Target, a bacterial DNA-binding protein (possibly a single domain of it): MSEAMFTLCGQVANVYVQPGGVSKKTGEEYDPRDKVQILGHLPMPDGGKRLELITLSVEDARPFVAAQGKKIRVPVGCFASGRSVAYFIPRGAAPALVTGS

Starting nanobody binder: QLQLVESGGGLVQAGGSLRLSCTASGFRTLYGWFRQGPGKEREFVASIFSNVGIPNYADSVKGRFTISRDNAKNTLYLQMNSLKSEDTAVYYCAAFSDGDHISIENYNNYSYWGKGTRVTVSS

Co-folded model of the target and the binder:
């Protein structure tokens, strides 16, 4: 957390389990995944802001469930994915509550 | 298939109030209200997250409109106060699509729509 180059800041809007199953394309089984949805403002090049909902996988949902409805910061990595940027919460990362100003 | 049914539209004097309702046939995490005035594209009005109750509003309606949800009735509400002639539009209830990171104000990111309810604000 303390040395992360990027942190994602926003309100925890939802925490849910994406069910597991079997891929129709490959026949491979895949596990259920915990997901967190974080709502935040994305600054735009023109100085405006866009309200964005970002959905990410988490290894441990419990701290995010405890933070539902609250503003958090969490370390993220990122990589190019086609013409966009994809983010991920690295293993061992936990949310930190954002207090007041 | 999620179905959304709006009600509560009508004719109202400027400065007046209306309450719109939208009944959903199922649960979604995020609901919103959009509106479309004559010759215009649909524009975002307000949204609410069902689980945590977080509301979001377009700047043009902040302080005048209140979005809320009754989970027991599976019903979304839009309380519209201090109505102005520019609020005249067809109001649509919508439910959000899934996605990794998407704008909640963009109508293209909503997959389920009601038929709309007309609101006319007379001067």
């Amino acid at each position: 957390m303390s040395e992360a180059m990027f942190t994602l800041c926003g309100q925890v809007a939802n925490v849910y389990v994406q069910p597991g199953g079997v891929s129709k394309k490959t026949g491979e089984e895949y596990d259920p995944r915990d997901k967190v949805q974080i709502l935040g403002h994305l600054p735009m090049p023109d100085g405006g802001k866009r309200l964005e909902l970002i959905t990410l996988s988490v290894e441990d949902a419990r701290p995010f469930v405890a933070a539902q409805g609250k503003k958090i910061r969490v370390p993220v990595g990122c990589f190019a994915s086609g013409r966009s940027v994809a983010y991920f919460i690295p293993r061992g990362a936990a949310p930190a509550l954002v207090t007041g100003s | 298939q999620l179905q959304l049914v709006e009600s509560g539209g009508g004719l109202v004097q400027a400065g007046g109030s209306l309450r719109l309702s939208c009944t959903a046939s199922g649960f979604r995490t995020l609901y919103g209200w959009f509106r479309q005035g004559p010759g215009k594209e649909r524009e975002f009005v307000a949204s609410i997250f069902s689980n945590v109750g977080i509301p979001n509003y377009a700047d043009s309606v902040k302080g005048r409109f209140t979005i809320s949800r009754d989970n027991a009735k599976n019903t979304l509400y839009l309380q519209m106060n201090s109505l102005k002639s520019e609020d005249t539009a067809v109001y649509y209830c919508a439910a959000f699509s899934d996605g990794d990171h998407i704008s909640i104000e963009n109508y293209n990111n909503y997959s389920y729509w009601g038929k709309g309810t007309r609101v006319t604000v007379s001067s």

The site lay mainly on target strands, spanning Q11 to N14, Q37, L39 and R50 to T55, along with Q68, G69, V85 and Y87. Initially, binder I102 and I104 formed backbone hydrogen bonds with target L53 and L51, while binder F49 rested against target A13, L39 and L53. Numbering is sequential along each chain, without an antibody scheme. All structures, gains, losses and neutral results described here were computed rather than measured.

With T to N at position 29 and F to M at position 96 in place, the binder was predicted to bind better. Binder T29 had hydrogen-bonded to target N14; N29 still lay against it but bonded to target Q37, perhaps through its longer reach. Binder F96 had only grazed target L53, and M96 made no lasting contact. Elsewhere, binder H101 gained a hydrogen bond to target E52. Both mutations were kept, and this design became the current lead.

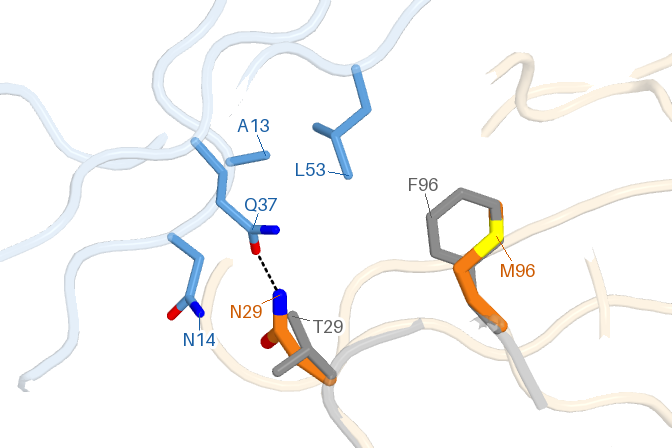
T to N at position 29 and F to M at position 96, with old side chains gray, new ones orange, and target A13, N14, Q37 and L53 blue. Only one of the repeated predictions is pictured each time, with dashes for its possible hydrogen bonds; the text goes by what most predictions agree on, which may be fewer bonds.

For I to R at position 102, S to I at position 103 and I to R at position 104, predicted binding moved sharply downward. In the current lead, binder I102 touched target L53, and binder I104 touched target L39, L51 and L53. The variant could not be placed reliably, but charged side chains would probably suit these leucines poorly.

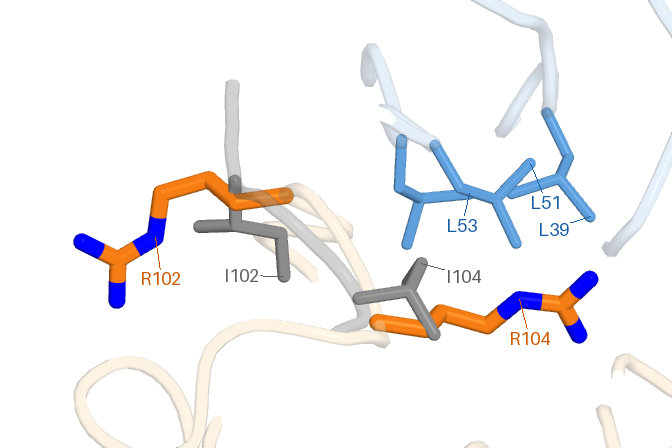
I to R at positions 102 and 104, overlaid on the earlier pose beside target L39, L51 and L53.

The variant with I to W at position 54, G to R at position 99 and E to Y at position 105 showed a large loss in computed affinity. The original residues had contacted target Q11 and A13, T55, and L51, respectively. No dependable pose emerged, so crowding by the larger replacements remained a conjecture.

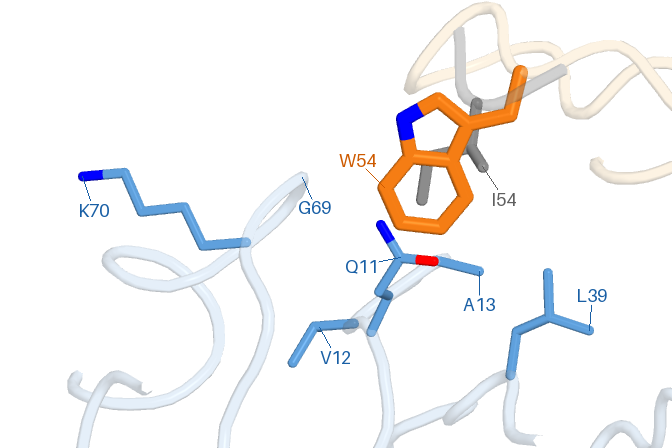
I to W at position 54, near target Q11, A13 and L39.

Together, N to L at position 51, D to Q at position 100 and S to Y at position 103 appeared strongly detrimental to modelled binding. Binder L51 lost the hydrogen bond to target N14, and binder Q100 lost the backbone pairing with target T55. Binder Y103 bonded to target R50 instead of E52, which apparently did not compensate.

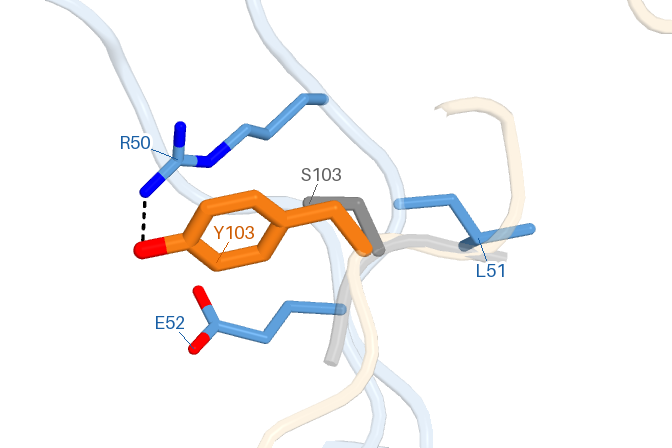
S to Y at position 103, beside target R50, L51 and E52.

Compared with the current lead, the binder carrying S to I at position 103 and I to V at position 104 showed a large predicted loss of affinity. Its placement was uncertain. Isoleucine lacks the hydroxyl with which binder S103 could bond to target E52, and valine offers the target leucines less surface, but these effects were not separated.

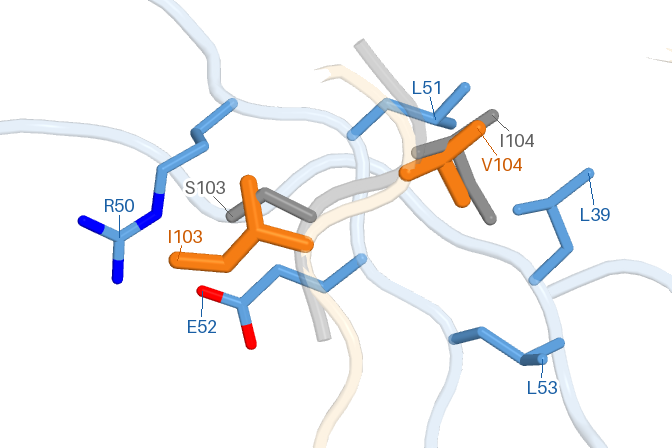
S to I at position 103 and I to V at position 104, with target L39 and R50 to L53.

D to G at position 100 with I to Y at position 102 had essentially no effect on predicted binding. Their backbone bonds to target T55 and L53 survived, consistent with pairing that needs no particular side chain. Binder H101 shifted from target E52 to T55. The current lead was retained.

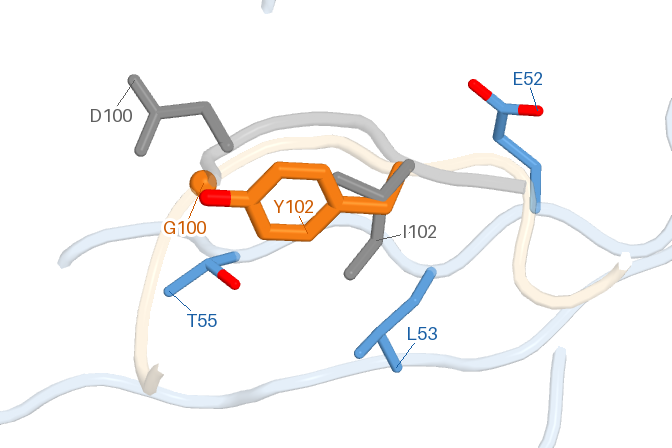
D to G at position 100 and I to Y at position 102, with target E52, L53 and T55.

With H to L at position 101 and I to S at position 104, the binder was expected to bind far worse. No reliable complex was obtained. Leucine could not reproduce the hydrogen bond from binder H101 to target E52, and serine probably covered the target leucines poorly.

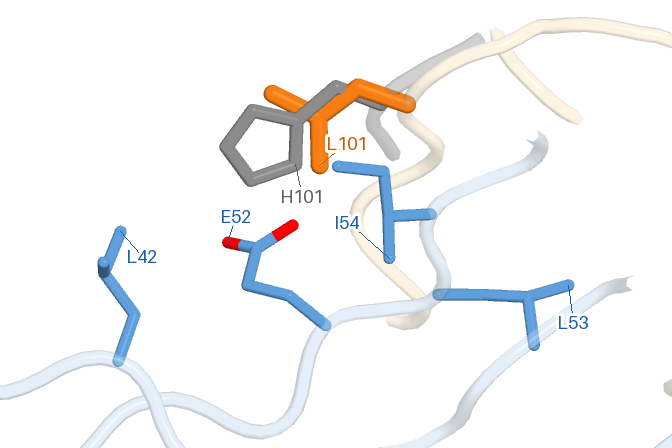
H to L at position 101, near target L42, E52 and I54.

After F to V at position 49 and S to T at position 103, computed binding stayed about level. Binder V49 reached target A13 but no longer L39 or L53, which binder I54 and M96, respectively, now touched, possibly compensating. Binder T103 preserved a hydroxyl and the bond to target E52. Neither mutation was carried forward.

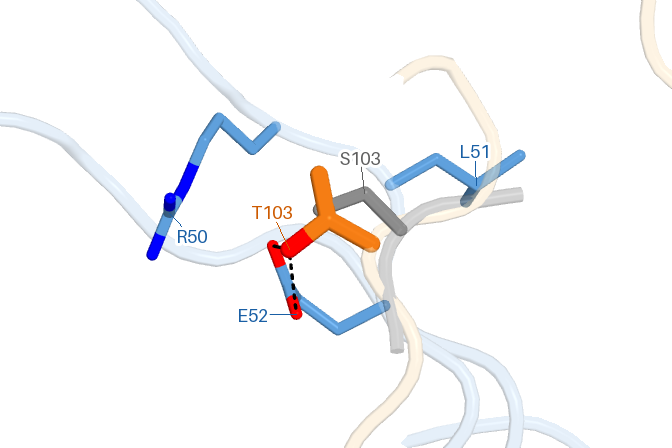
S to T at position 103, beside target R50, L51 and E52.

The variant combining G to Y at position 99, D to L at position 100 and I to M at position 104 suffered a large loss in modelled affinity. Binder G99 and D100 had held target T55 through their backbones, and binder I104 had met the target leucines. The replacements may have distorted this loop, although no trustworthy pose was available to show it.

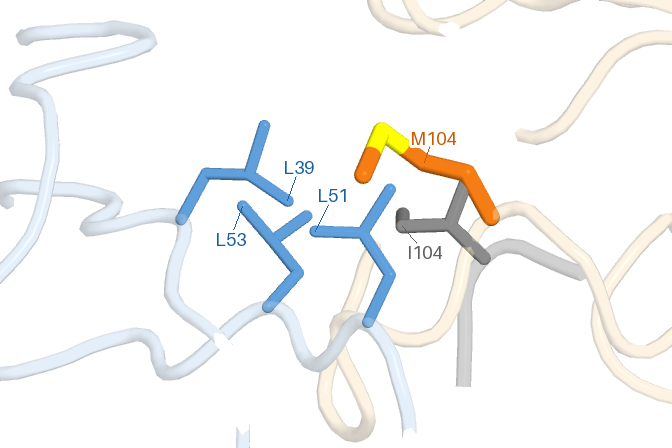
I to M at position 104, overlaid on the earlier pose beside target L39, L51 and L53.

D to S at position 100 and I to M at position 102 appeared inconsequential for predicted binding and were not adopted. Backbone pairing with target T55 and L53 persisted. Binder M102 lacked the packing of isoleucine against target L53, suggesting that this contact was dispensable.

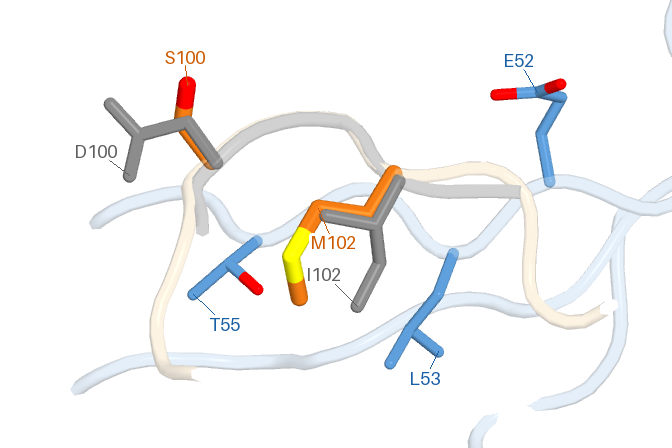
D to S at position 100 and I to M at position 102, with target E52, L53 and T55.

Relative to the current lead, the design with H to F at position 101, I to Y at position 102 and S to N at position 103 had far lower computed affinity. Its pose was unresolved. Since binder Y102 had been tolerated earlier, suspicion fell on replacing binder H101 and S103, both hydrogen-bond partners of target E52.

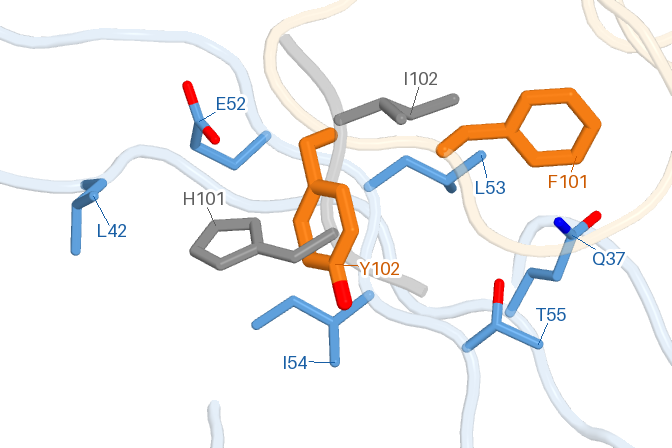
H to F at position 101 and I to Y at position 102, overlaid on the earlier pose near target E52 to T55.

N to G at position 29 with D to I at position 100 was highly unfavorable for predicted binding. Glycine removed the amide that had bonded to target Q37, and branched isoleucine may have strained the backbone paired with target T55. The modelled complex was too uncertain to confirm either explanation.

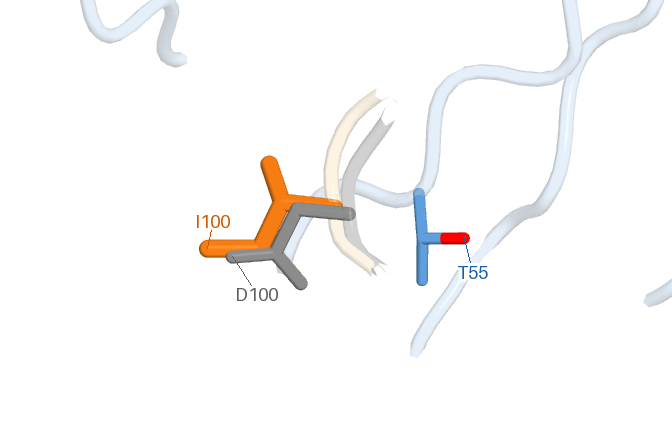
D to I at position 100, beside target T55.

With F to V at position 49, I to L at position 102 and S to N at position 103, the binder was predicted to bind worse. Binder V49 again lost target L39 and L53, while binder L102 kept only its backbone pairing. Binder N103 met target E52 through a backbone bond. As V49 had been tolerated alongside T103, losing the hydroxyl may have mattered.

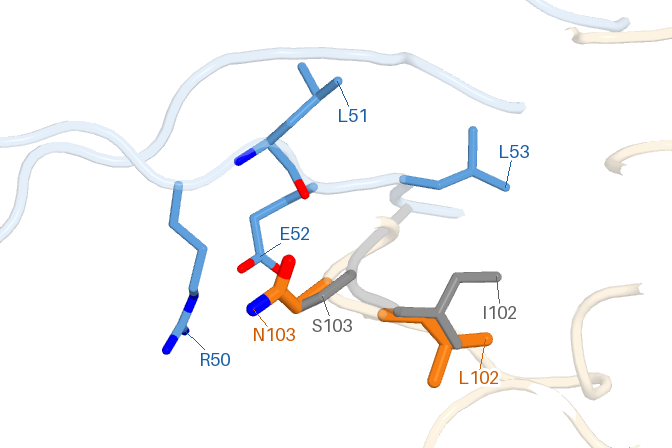
I to L at position 102 and S to N at position 103, along target R50 to L53.

For H to R at position 101 and Y to P at position 107, predicted binding moved upward. Binder R101 stayed against target I54 and replaced the hydrogen bond to target E52 with a salt bridge, which may have outweighed repulsion from nearby target R50. Binder S103 also gained a bond to R50. Position 107 had no stable contact before or after, though proline might have stiffened the loop. This design became the current lead.

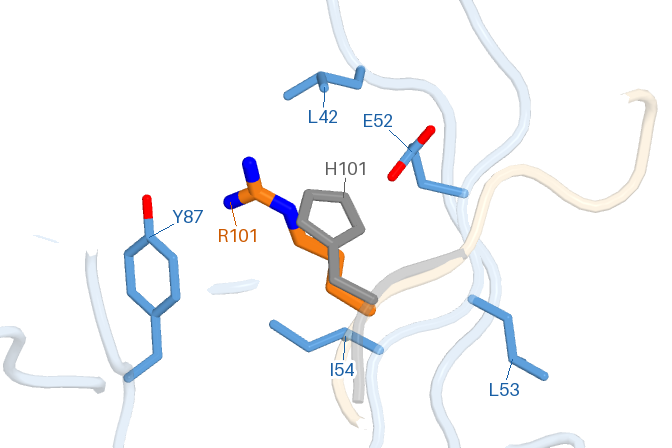
H to R at position 101, near target E52, I54 and Y87.

The variant with S to W at position 50, M to P at position 96 and I to V at position 104 gained computed affinity and became the current lead. Binder positions 50 and 96 made no persistent contact in either form. Binder V104 kept its pairing and packing with target L51 but lost L39 and L53. The contacts did not explain the gain.

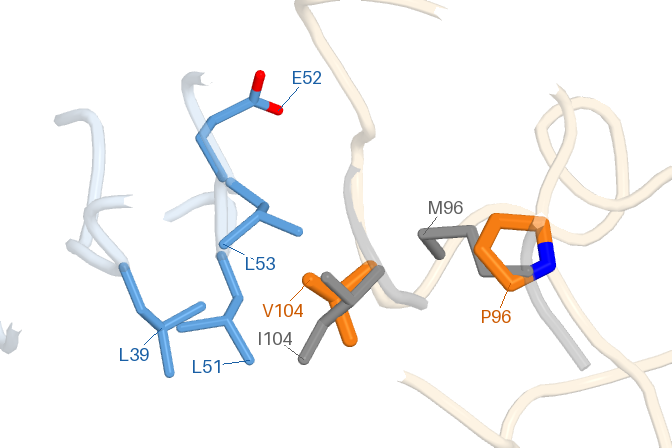
M to P at position 96 and I to V at position 104, with target L39, L51 and L53.

N to D at position 51, G to L at position 99 and S to M at position 103 appeared detrimental to modelled binding. Binder N51 had by then been bonding to target Q68, which D51 scarcely reached. Binder M103 remained against target R50 but lost the bond to E52, while position 99 stayed marginal. The missing hydrogen bonds offered a likely explanation.

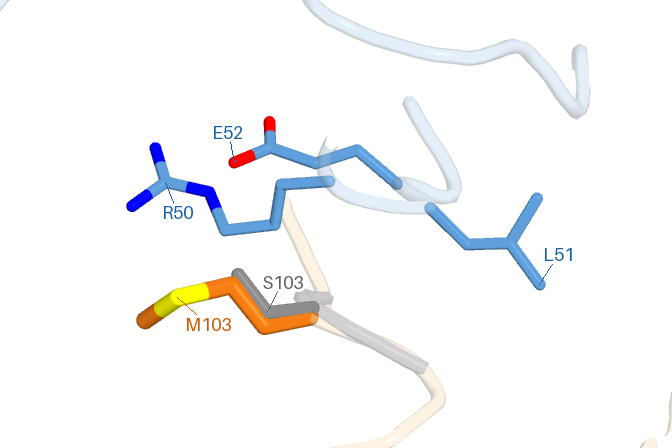
S to M at position 103, beside target R50, L51 and E52.

Against the current lead, the binder carrying F to M at position 49 and I to E at position 102 lost predicted affinity. Binder M49 retained target A13, L39 and L53, and binder E102 retained its backbone pairing, although binder E105 left target L51. The cause was unclear; a charge near target L53 or the missing aromatic ring may have contributed.

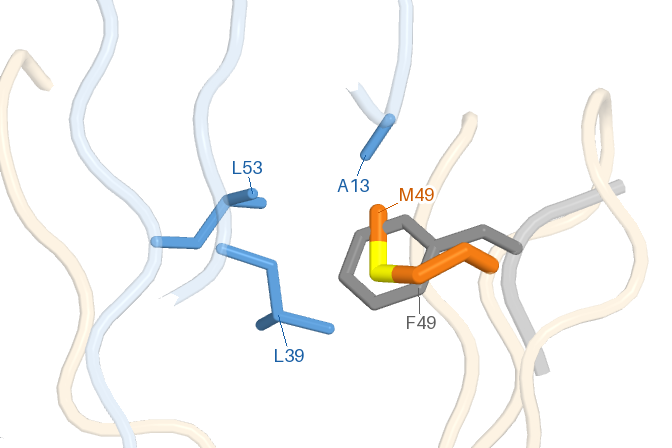
F to M at position 49, with target A13, L39 and L53.

L to K at position 30, N to V at position 56 and R to Q at position 101 were together very unfavorable for computed binding. Contacts at positions 30 and 56 were unchanged. In the current lead, binder R101 bonded to the backbone of target V85; Q101 bonded to target E52 instead. Losing the reach and charge of arginine, or placing lysine near target L53, may have been costly.

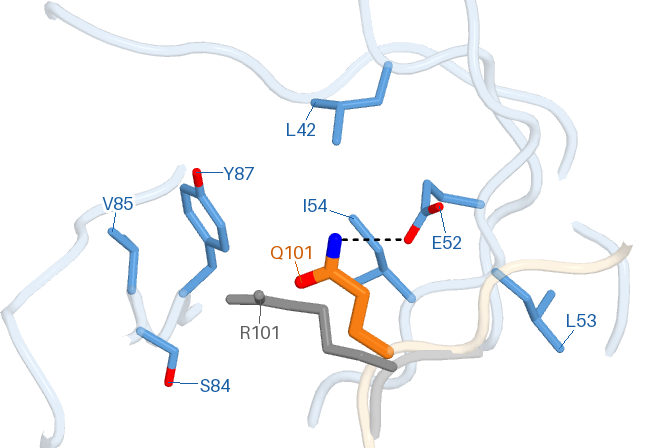
R to Q at position 101, near target E52, I54 and V85.

With N to F at position 51, V to S at position 52 and N to V at position 56, the binder was expected to bind worse. Binder F51 forfeited the hydrogen bond to target Q68. Binder S52 bonded to the backbone of target A13 but gave up packing on A13 and G69, apparently a poor exchange. Binder V56 still touched target L51.

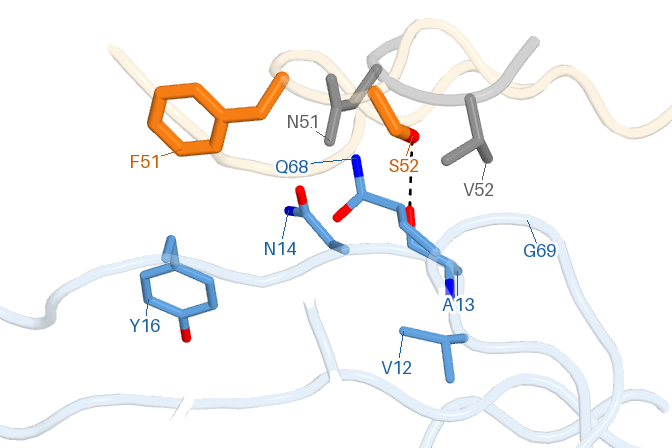
N to F at position 51 and V to S at position 52, near target A13, N14, Q68 and G69.

The best design overall carried N29, W50, P96, R101, V104 and P107. It had a confidently modelled interface and was predicted to bind far better than the starting nanobody.

Final sequence: QLQLVESGGGLVQAGGSLRLSCTASGFRNLYGWFRQGPGKEREFVASIFWNVGIPNYADSVKGRFTISRDNAKNTLYLQMNSLKSEDTAVYYCAAPSDGDRISVENPNNYSYWGKGTRVTVSS

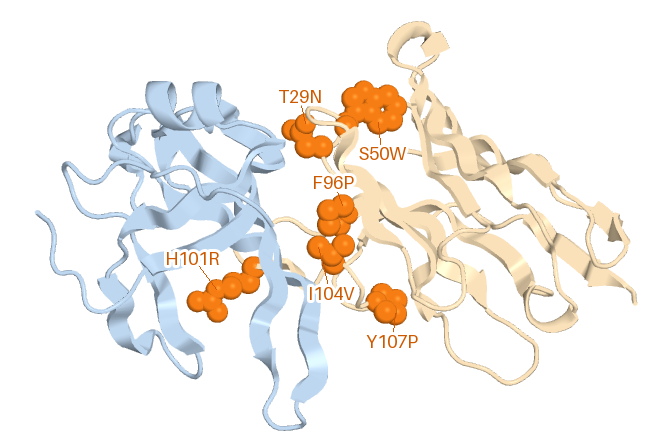
The final complex, with the target pale blue, the binder pale orange and side chains differing from the start as orange spheres.

Overall, the predictions favored a binder loop whose backbone at positions 100, 102 and 104 paired with target T55, L53 and L51. Along it, they favored arginine at 101, against target I54 and within reach of E52 or V85; a small hydroxyl side chain at 103 for target E52; and isoleucine or valine at 104 for target L51. Position 100 tolerated aspartate, glycine or serine, and 102 tolerated isoleucine, tyrosine or methionine. Outside the loop, the preferred designs kept nonpolar F49 and V52 around target A13, and a hydrogen-bonding N51. The changes to avoid, each implicated only in combination with others, were larger residues at 99, 100 or 103, charge at 102 or 104, nonpolar residues at 101, and replacement of binder N51.